# Minibinder design against a PemK/MazF family toxin

The target was a PemK/MazF family toxin from Gammaproteobacteria, part of a type II toxin-antitoxin system. The site combined helices near its C-terminus with neighbouring strands and loops, and an 85-residue minibinder faced it with two helices.

Target sequence: MPITIHPRPGQILKCDFSEGFKEPEIVKRRPVLVLASYDSRPGLVTVACLSTQEPNPPRDYHMVMQKGMLPQLGEFQKDTTWLKGDMVYTVGFHRLDRIRLGKKDPLTGKRVYFTQRLSRETMKSVYTCVLHGLKIGHISHHL

Starting binder: SSRARRARQVAAVFAPFMSLFDEEEEEYEEEEKKEGISKEERRRRRKERRAEREKVLAEVMKEAEESFDKQDAERAAKKAKKKKG

This is the structural model for those sequences.
Amino acid sequence: MPITIHPRPGQILKCDFSEGFKEPEIVKRRPVLVLASYDSRPGLVTVACLSTQEPNPPRDYHMVMQKGMLPQLGEFQKDTTWLKGDMVYTVGFHRLDRIRLGKKDPLTGKRVYFTQRLSRETMKSVYTCVLHGLKIGHISHHL
Amino acid sequence: SSRARRARQVAAVFAPFMSLFDEEEEEYEEEEKKEGISKEERRRRRKERRAEREKVLAEVMKEAEESFDKQDAERAAKKAKKKKG
């Protein structure tokens, strides 16, 4: 179930942030956006959180995610999903799973996973939000 | 430390330039082959592009670290004023 290979920037995965808690504790899983993953840090992925909670007020490190780029997430599915550029974490592969889509492929019978990556242009906006979260938004011109 | 964490996040933002390099290099290779550019010249161009990207990344990291230094100094100065006030 957990991923075993480094994901690519712009992929959306399901991340278990509730590790370390035991029953009867509620285990929470949330979608995350992959920012970076590379061989020099084996088994680690840097991600930004996706949230259905609208920020109030929205800040320069917040970004609305295009609805067509997100998987159907059941309990997470809302009209609007936000990228929060100040909520960046480095997590292990064991926390990350591919997001399953609700139906199996009718031709093959296999489970279908969300595989879309955000465009390069969208990822520039995402990375700009992350830089604003670090209060260095001015270096985004290098993107 | 907090400084190291911030630096790693900047690297996570800009390291994809290096990761995307391989995809762009495949496109350059195909176009250069169509233009009849020699294998030796294609290899030279690839090496130059890589060197330039590494240079840009180093410059970006330096700029980010300078900005963090300034932020930390301003924060320390504000703390010193509150303590005296």

Every structure and outcome here was computed, and no affinity was measured. Each variant was made from, and compared with, the best binder up to that point, called the working design.

## Contacts along both helices

The first variant combined E24I and Q71D. Binder Glu24, in helix 1, had formed a salt bridge with target Arg120, while Gln71, in helix 2, had hydrogen-bonded to the target's Lys135 backbone. The pair was a large setback for predicted binding, leaving no reliable model of the complex. Isoleucine offers arginine no polar partner and aspartate has less reach than glutamine, but the two effects could not be separated.

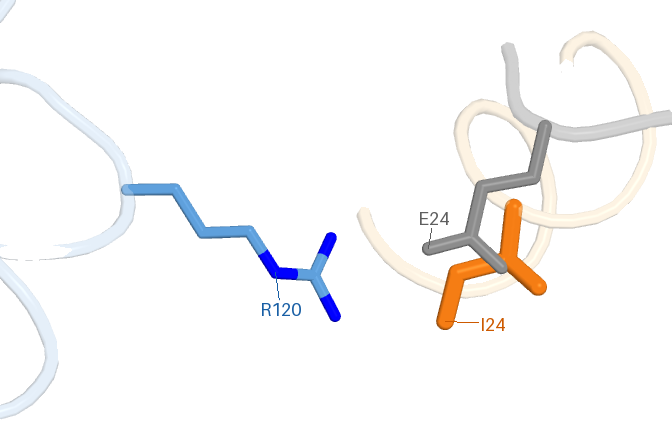
E24I near target Arg120, with the variant overlaid on the earlier pose; close-ups show old side chains in gray, new ones in orange and target residues in blue. Each close-up shows one of several predicted models, with close polar atoms joined by dashes; the text goes by what most predictions agree on, which may be fewer bonds.

R6E and E63M came next. Binder Arg6 had rested against target Leu134, and Glu63 had contacted Ile139 and hydrogen-bonded to His142. With both mutations, modelled binding appeared greatly diminished, and the binder could not be placed with confidence. The charge reversal, the loss of a hydrogen-bonding side chain, or both may have been responsible.

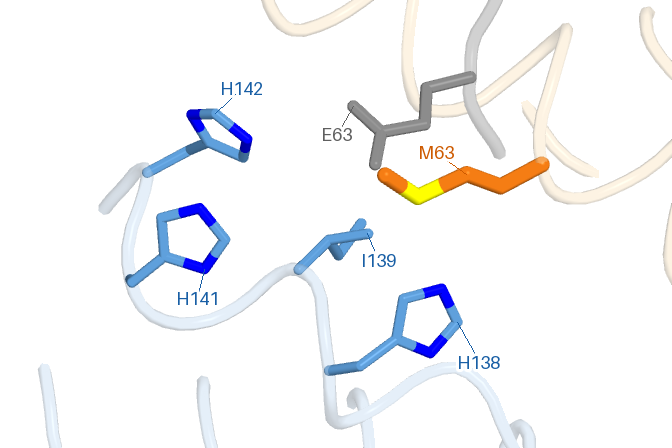
E63M beside target His138, Ile139, His141 and His142.

S67V replaced a helix 2 serine that hydrogen-bonded to target His138. In a word, the prediction was worse. Valine reached target Ile136, and binder Met18 and Ser19 gained contacts, but the His138 bond disappeared, as did Gln71's bond to Lys135. Polar contacts seemed to suit this edge better than added hydrophobic surface.

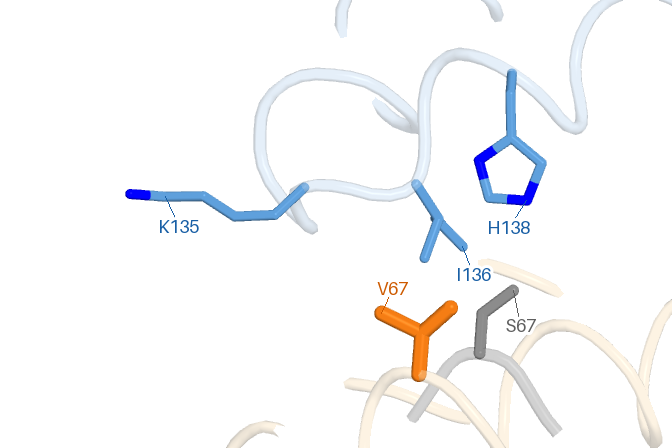
S67V with target Lys135, Ile136 and His138.

## The rim of the interface

D22M and D72A replaced an aspartate in each binder helix, neither in steady contact with the target. This variant was predicted to gain affinity and became the working design. The new side chains made no lasting contacts either, although binder Leu20 now met target Arg120. The benefit may have been indirect, since methionine and alanine both favor helices more than aspartate does.

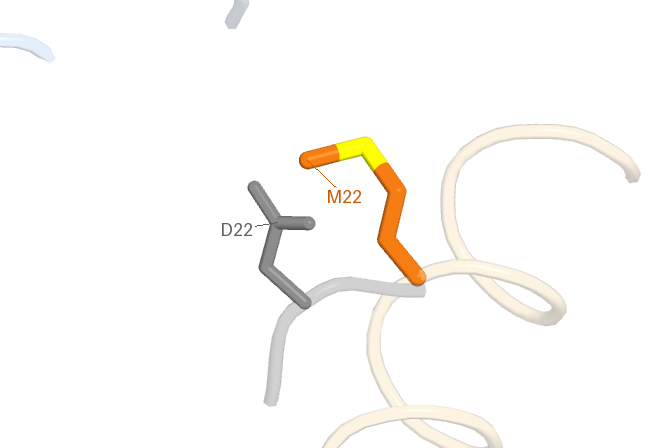
D22M, with the old binder overlaid on the new pose and no target residue near enough to draw.

A15W was paired with F68I. Binder Ala15 had only grazed target Ala36 and Tyr38, while Phe68 had leaned on Ile136. Here the mutations lowered predicted binding. Tryptophan spread across Ala36, Tyr38 and Arg41, but Ile68 lost touch with the target, and binder Ala12 and Val60 lost their contacts with Leu134 and Ile139. Gains at the rim apparently did not offset these hydrophobic losses.

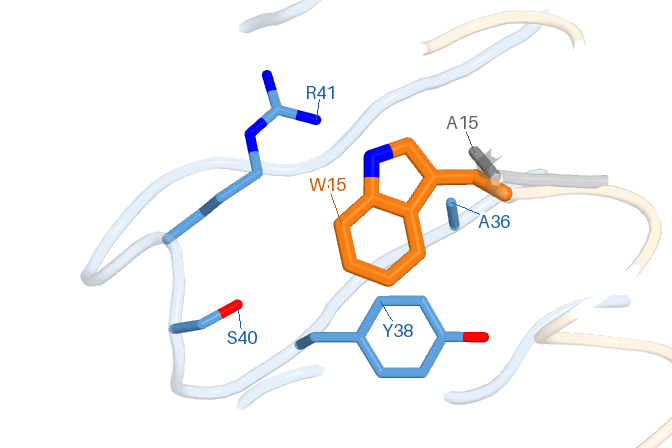
A15W against target Ala36, Tyr38, Ser40 and Arg41.

E26D and V56T altered a binder glutamate salt-bridged to target Arg8 and a valine that brushed His142. Compared with the working design, they produced roughly equivalent predicted binding and were not kept. Aspartate preserved the bridge and threonine remained marginal, as might be expected of such conservative changes.

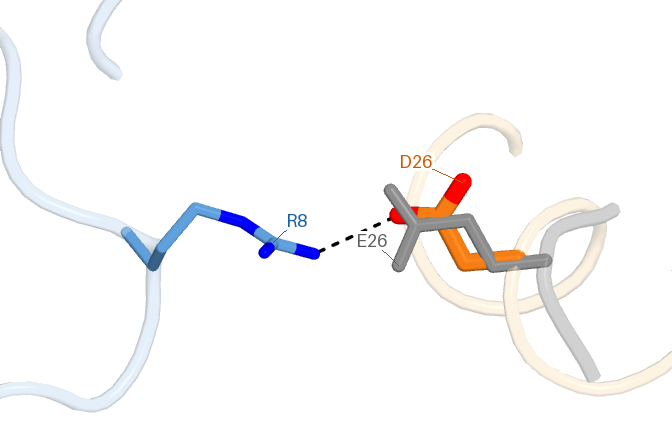
E26D facing target Arg8.

## Around target Leu134 and His142

A12V enlarged a helix 1 alanine lying against target Leu134. Introduced alone, it was an improvement for predicted binding and was carried forward. Valine touched both Val88 and Leu134, and binder Phe68 also gained a contact with Leu134. The extra methyl groups probably filled spare room in this hydrophobic patch.

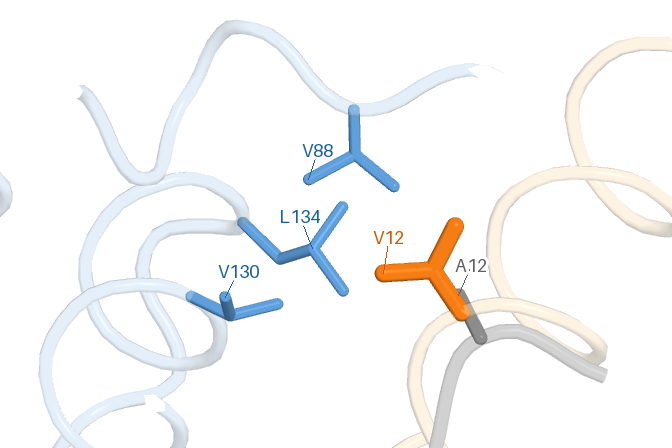
A12V among target Val88, Val130 and Leu134.

E59L changed a helix 2 glutamate that lay alongside target His142. Modelled binding appeared essentially unaffected, and the working design stood. Leucine made the same contact, suggesting that the side chain's charge mattered little there.

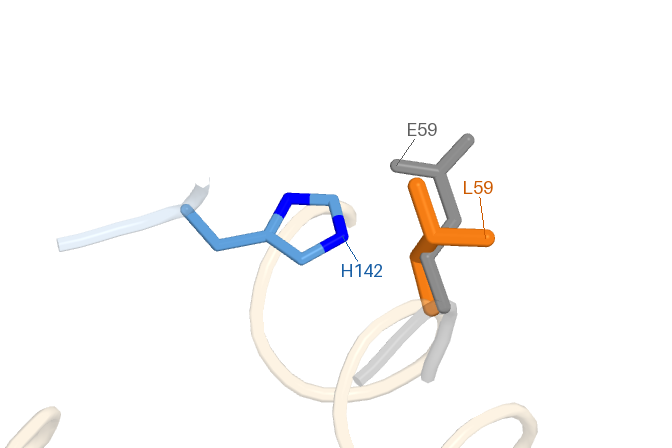
E59L next to target His142.

F17H and A64L were tested together. Binder Phe17 had by then nestled among target Leu131, Ile139, His142 and Leu143, whereas Ala64 had only skimmed Ile136 and Ile139. The predicted result was far worse, with no dependable binding geometry. A smaller, more polar ring probably suited that largely hydrophobic pocket poorly, though crowding by leucine could also have contributed.

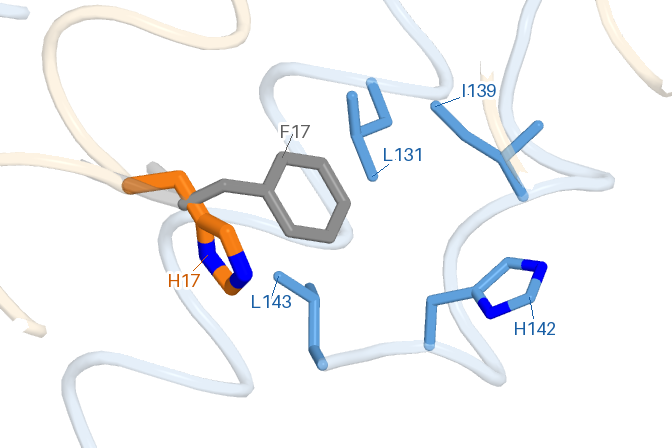
F17H with target Leu131, Ile139, His142 and Leu143.

## Helix 1 opposite target Tyr127

P16V and E27K replaced a binder proline resting on target Tyr127 and a glutamate salt-bridged to Arg120. The variant was expected to bind more tightly and became the working design. Valine kept the Tyr127 contact, binder Ser19 gained contact with Ala36 and a hydrogen bond to Tyr127, and Gln9 met Leu134. Ser19 left Pro9, Leu20 left Arg120, and Lys27 put a like charge near that arginine. Removing proline may have regularized the helix enough to outweigh those costs, but neither mutation was tested alone.

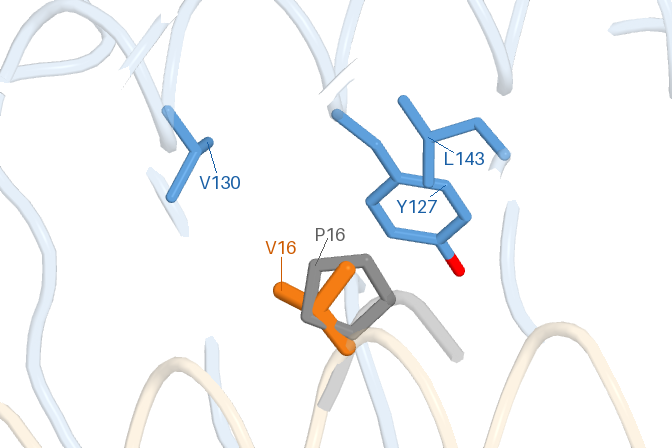
P16V with target Tyr127, Val130 and Leu143.

V16D then changed that same binder position, where valine lay on target Tyr127. This single mutation sharply lowered predicted binding, and no trustworthy complex emerged. Burying a carboxylate against a hydrophobic surface is costly, which was the likely cause.

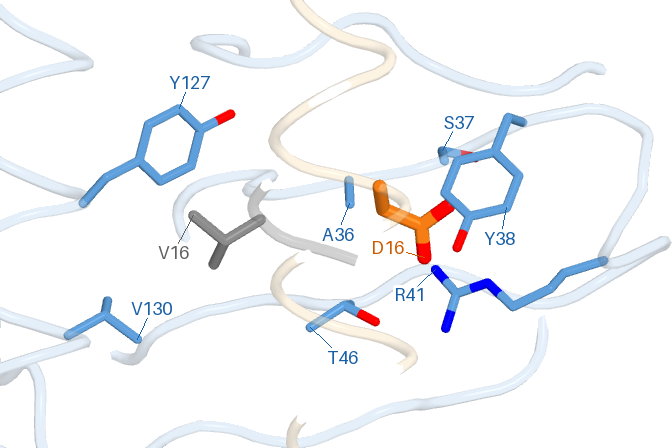
V16D overlaid on the earlier pose, near target Ala36, Tyr38, Thr46, Tyr127 and Val130.

V13A and L20Y altered a binder valine at the fringe of target Leu134 and Ile136 and a leucine contacting Lys124 and Leu143. They produced about the same predicted binding as the working design, which was retained. Ala13 stayed peripheral, Tyr20 exchanged Lys124 for Tyr127 while keeping Leu143, and binder Val16 gained Val130 and Leu131. The surface seemed able to accommodate either arrangement.

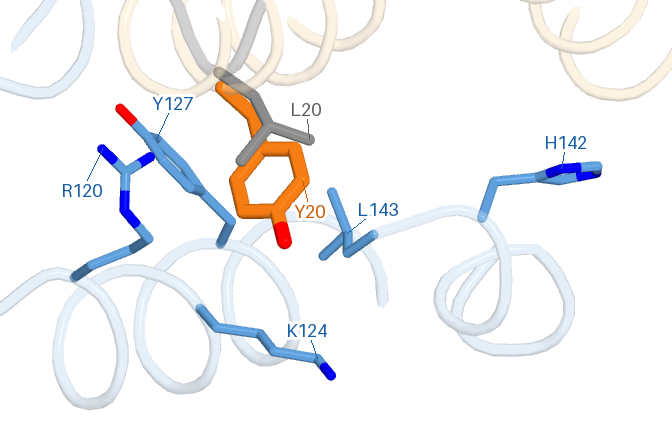
L20Y among target Arg120, Lys124, Tyr127, His142 and Leu143.

## The flanks of the hydrophobic patch

A15I accompanied E63P. Binder Ala15 had lightly touched target Ala36, Tyr38, Arg41 and Thr46, while Glu63 still engaged Ile139 and His142. The combination was a major setback for predicted binding. Ile15 settled against Ala36 and Tyr38, with a backbone hydrogen bond to the latter, but Pro63 merely grazed His138. Binder Val12, Phe17 and Ser19 also lost contacts. Proline plausibly distorted helix 2, though isoleucine may have shared the blame.

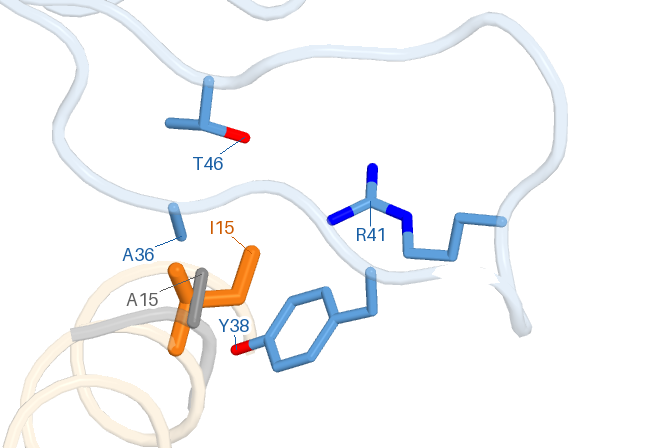
A15I beside target Ala36, Tyr38, Arg41 and Thr46.

E24Q neutralized the binder glutamate paired with target Arg120. Predicted binding appeared largely unchanged, and the mutation was not adopted. Glutamine made no steady contact, so this salt bridge seemed dispensable, and its loss alone was an unlikely explanation for the first variant's result.

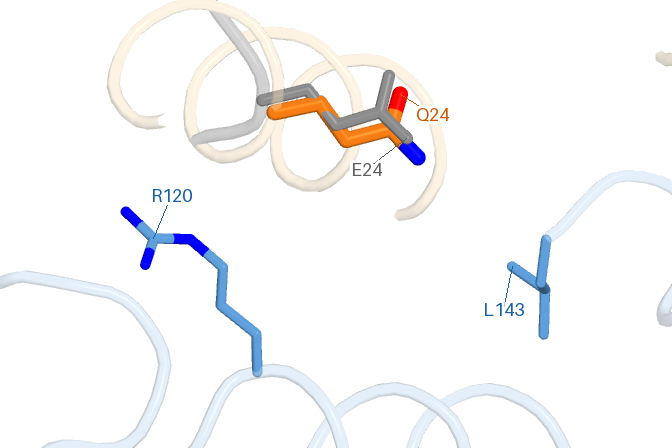
E24Q near target Arg120 and Leu143.

E23V and V60T followed. Binder Glu23 had formed salt bridges with target Arg8 and Arg117 and touched Pro9, while Val60 had contacted Ile139 and His142. The computed outcome was worse. Val23 kept only Pro9 and Thr60 only His142. Binder Phe17 and Glu63 also lost Ile139, and Ser19 lost its bond to Tyr127. Weaker charge pairing and looser packing around Ile139 could each have contributed.

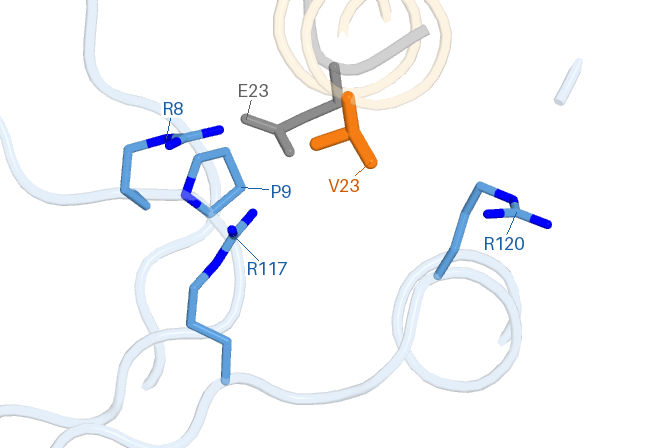
E23V with target Arg8, Pro9, Arg117 and Arg120.

A15K and L20E changed the binder alanine near target Ala36 and Tyr38 and the leucine against Lys124 and Leu143. The variant was predicted to roughly match the working design's affinity and was not carried forward. Lys15 lay along Ala36 and Tyr38 and hydrogen-bonded to Thr46 and Thr90. Glu20 kept leucine's contacts and added salt bridges to Arg120 and Lys124, while binder Ser19 lost its Tyr127 bond. The cost of shedding water from charged groups may have cancelled the gains.

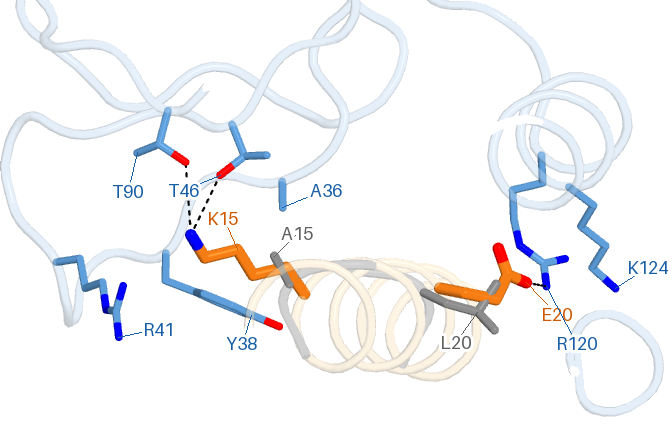
L20E and A15K with target Ala36, Tyr38, Arg41, Thr46, Thr90, Arg120 and Lys124.

## The middle of helix 1

V16W and E24L replaced the binder valine on target Tyr127 and the glutamate bridging to Arg120. Together they lowered predicted binding severely, and no credible docked arrangement was found. Tryptophan was probably too large for its site. However, both variants with a hydrophobic residue at position 24 fared badly, so leucine could not be cleared.

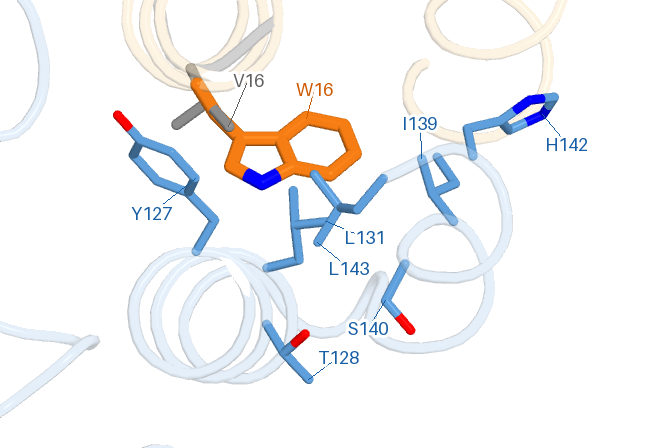
V16W overlaid on the earlier pose, near target Tyr127, Leu131, Ile139, His142 and Leu143.

F14L and F17K removed two binder rings. Phe14 by then only brushed target Tyr38, while Phe17 filled the pocket of Leu131, Ile139, His142 and Leu143. The pair produced far looser predicted binding than the working design. Leu14 made no stable contact, and Lys17 offered just a hydrogen bond to the His142 backbone. Binder Leu20 and Glu63 lost Lys124 and Ile139, respectively. As with F17H, losing the phenyl ring from the pocket was the likeliest cause.

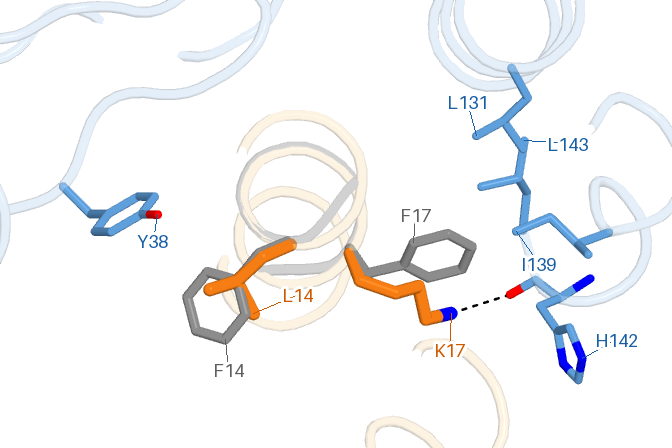
F17K and F14L with target Tyr38, Leu131, Ile139, His142 and Leu143.

S19E was combined with E63R. Binder Ser19 had touched target Ala36 and hydrogen-bonded to Tyr127 and the Leu35 backbone, while Glu63 had engaged Ile139 and His142. This was a setback for predicted binding. Arg63 preserved its predecessor's contacts. Glu19 contacted Pro9, Ala36 and the Ser37 backbone but lost serine's hydrogen bonds, and binder Glu23 left Pro9 while gaining a bridge to Arg120. Glutamate may have been too long for serine's niche, though the charge reversal at position 63 could also have mattered.

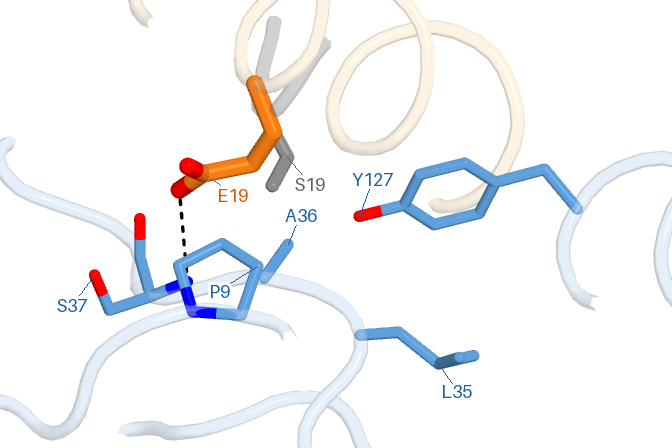
S19E among target Pro9, Leu35, Ala36, Ser37 and Tyr127.

## The complete interface

The best design overall carried A12V, P16V, D22M, E27K and D72A. It was predicted to bind far better than the starting binder, with a confidently modelled interface in which Met18 and Met22 also rested against target Tyr38.

Final binder: SSRARRARQVAVVFAVFMSLFMEEEEKYEEEEKKEGISKEERRRRRKERRAEREKVLAEVMKEAEESFDKQAAERAAKKAKKKKG

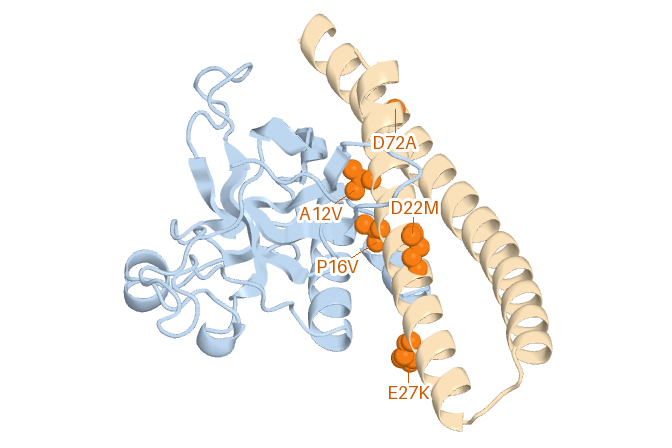
The final complex, with the target in pale blue, the binder in pale orange and side chains that differ from the start as orange spheres.

## What the target wants from a binder

The predictions favored a hydrophobic core of well-matched side chains: valine at binder position 12 against target Val88 and Leu134, valine at 16 against Tyr127, and phenylalanine at 17 among Leu131, Ile139, His142 and Leu143. From helix 2, Val60 and Phe68 extended that surface over Ile139 and Ile136. Only the mutations at 12 and 16 tested these positions individually.

Around the core, the predictions favored keeping binder Ser19 beside target Leu35 and Tyr127, Glu23 opposite Arg8 and Arg117, Glu63 at His142, and serine at 67. Positions 13, 20, 26, 56 and 59 tolerated the changes tried, and position 24 accepted glutamine.

The clearest thing to avoid was an acidic residue at 16. Paired mutations also argued against tryptophan there, polar replacements for Phe17, large hydrophobic residues at 15 or 24, and proline within helix 2. Extra contacts at the rim did not by themselves ensure better predicted binding.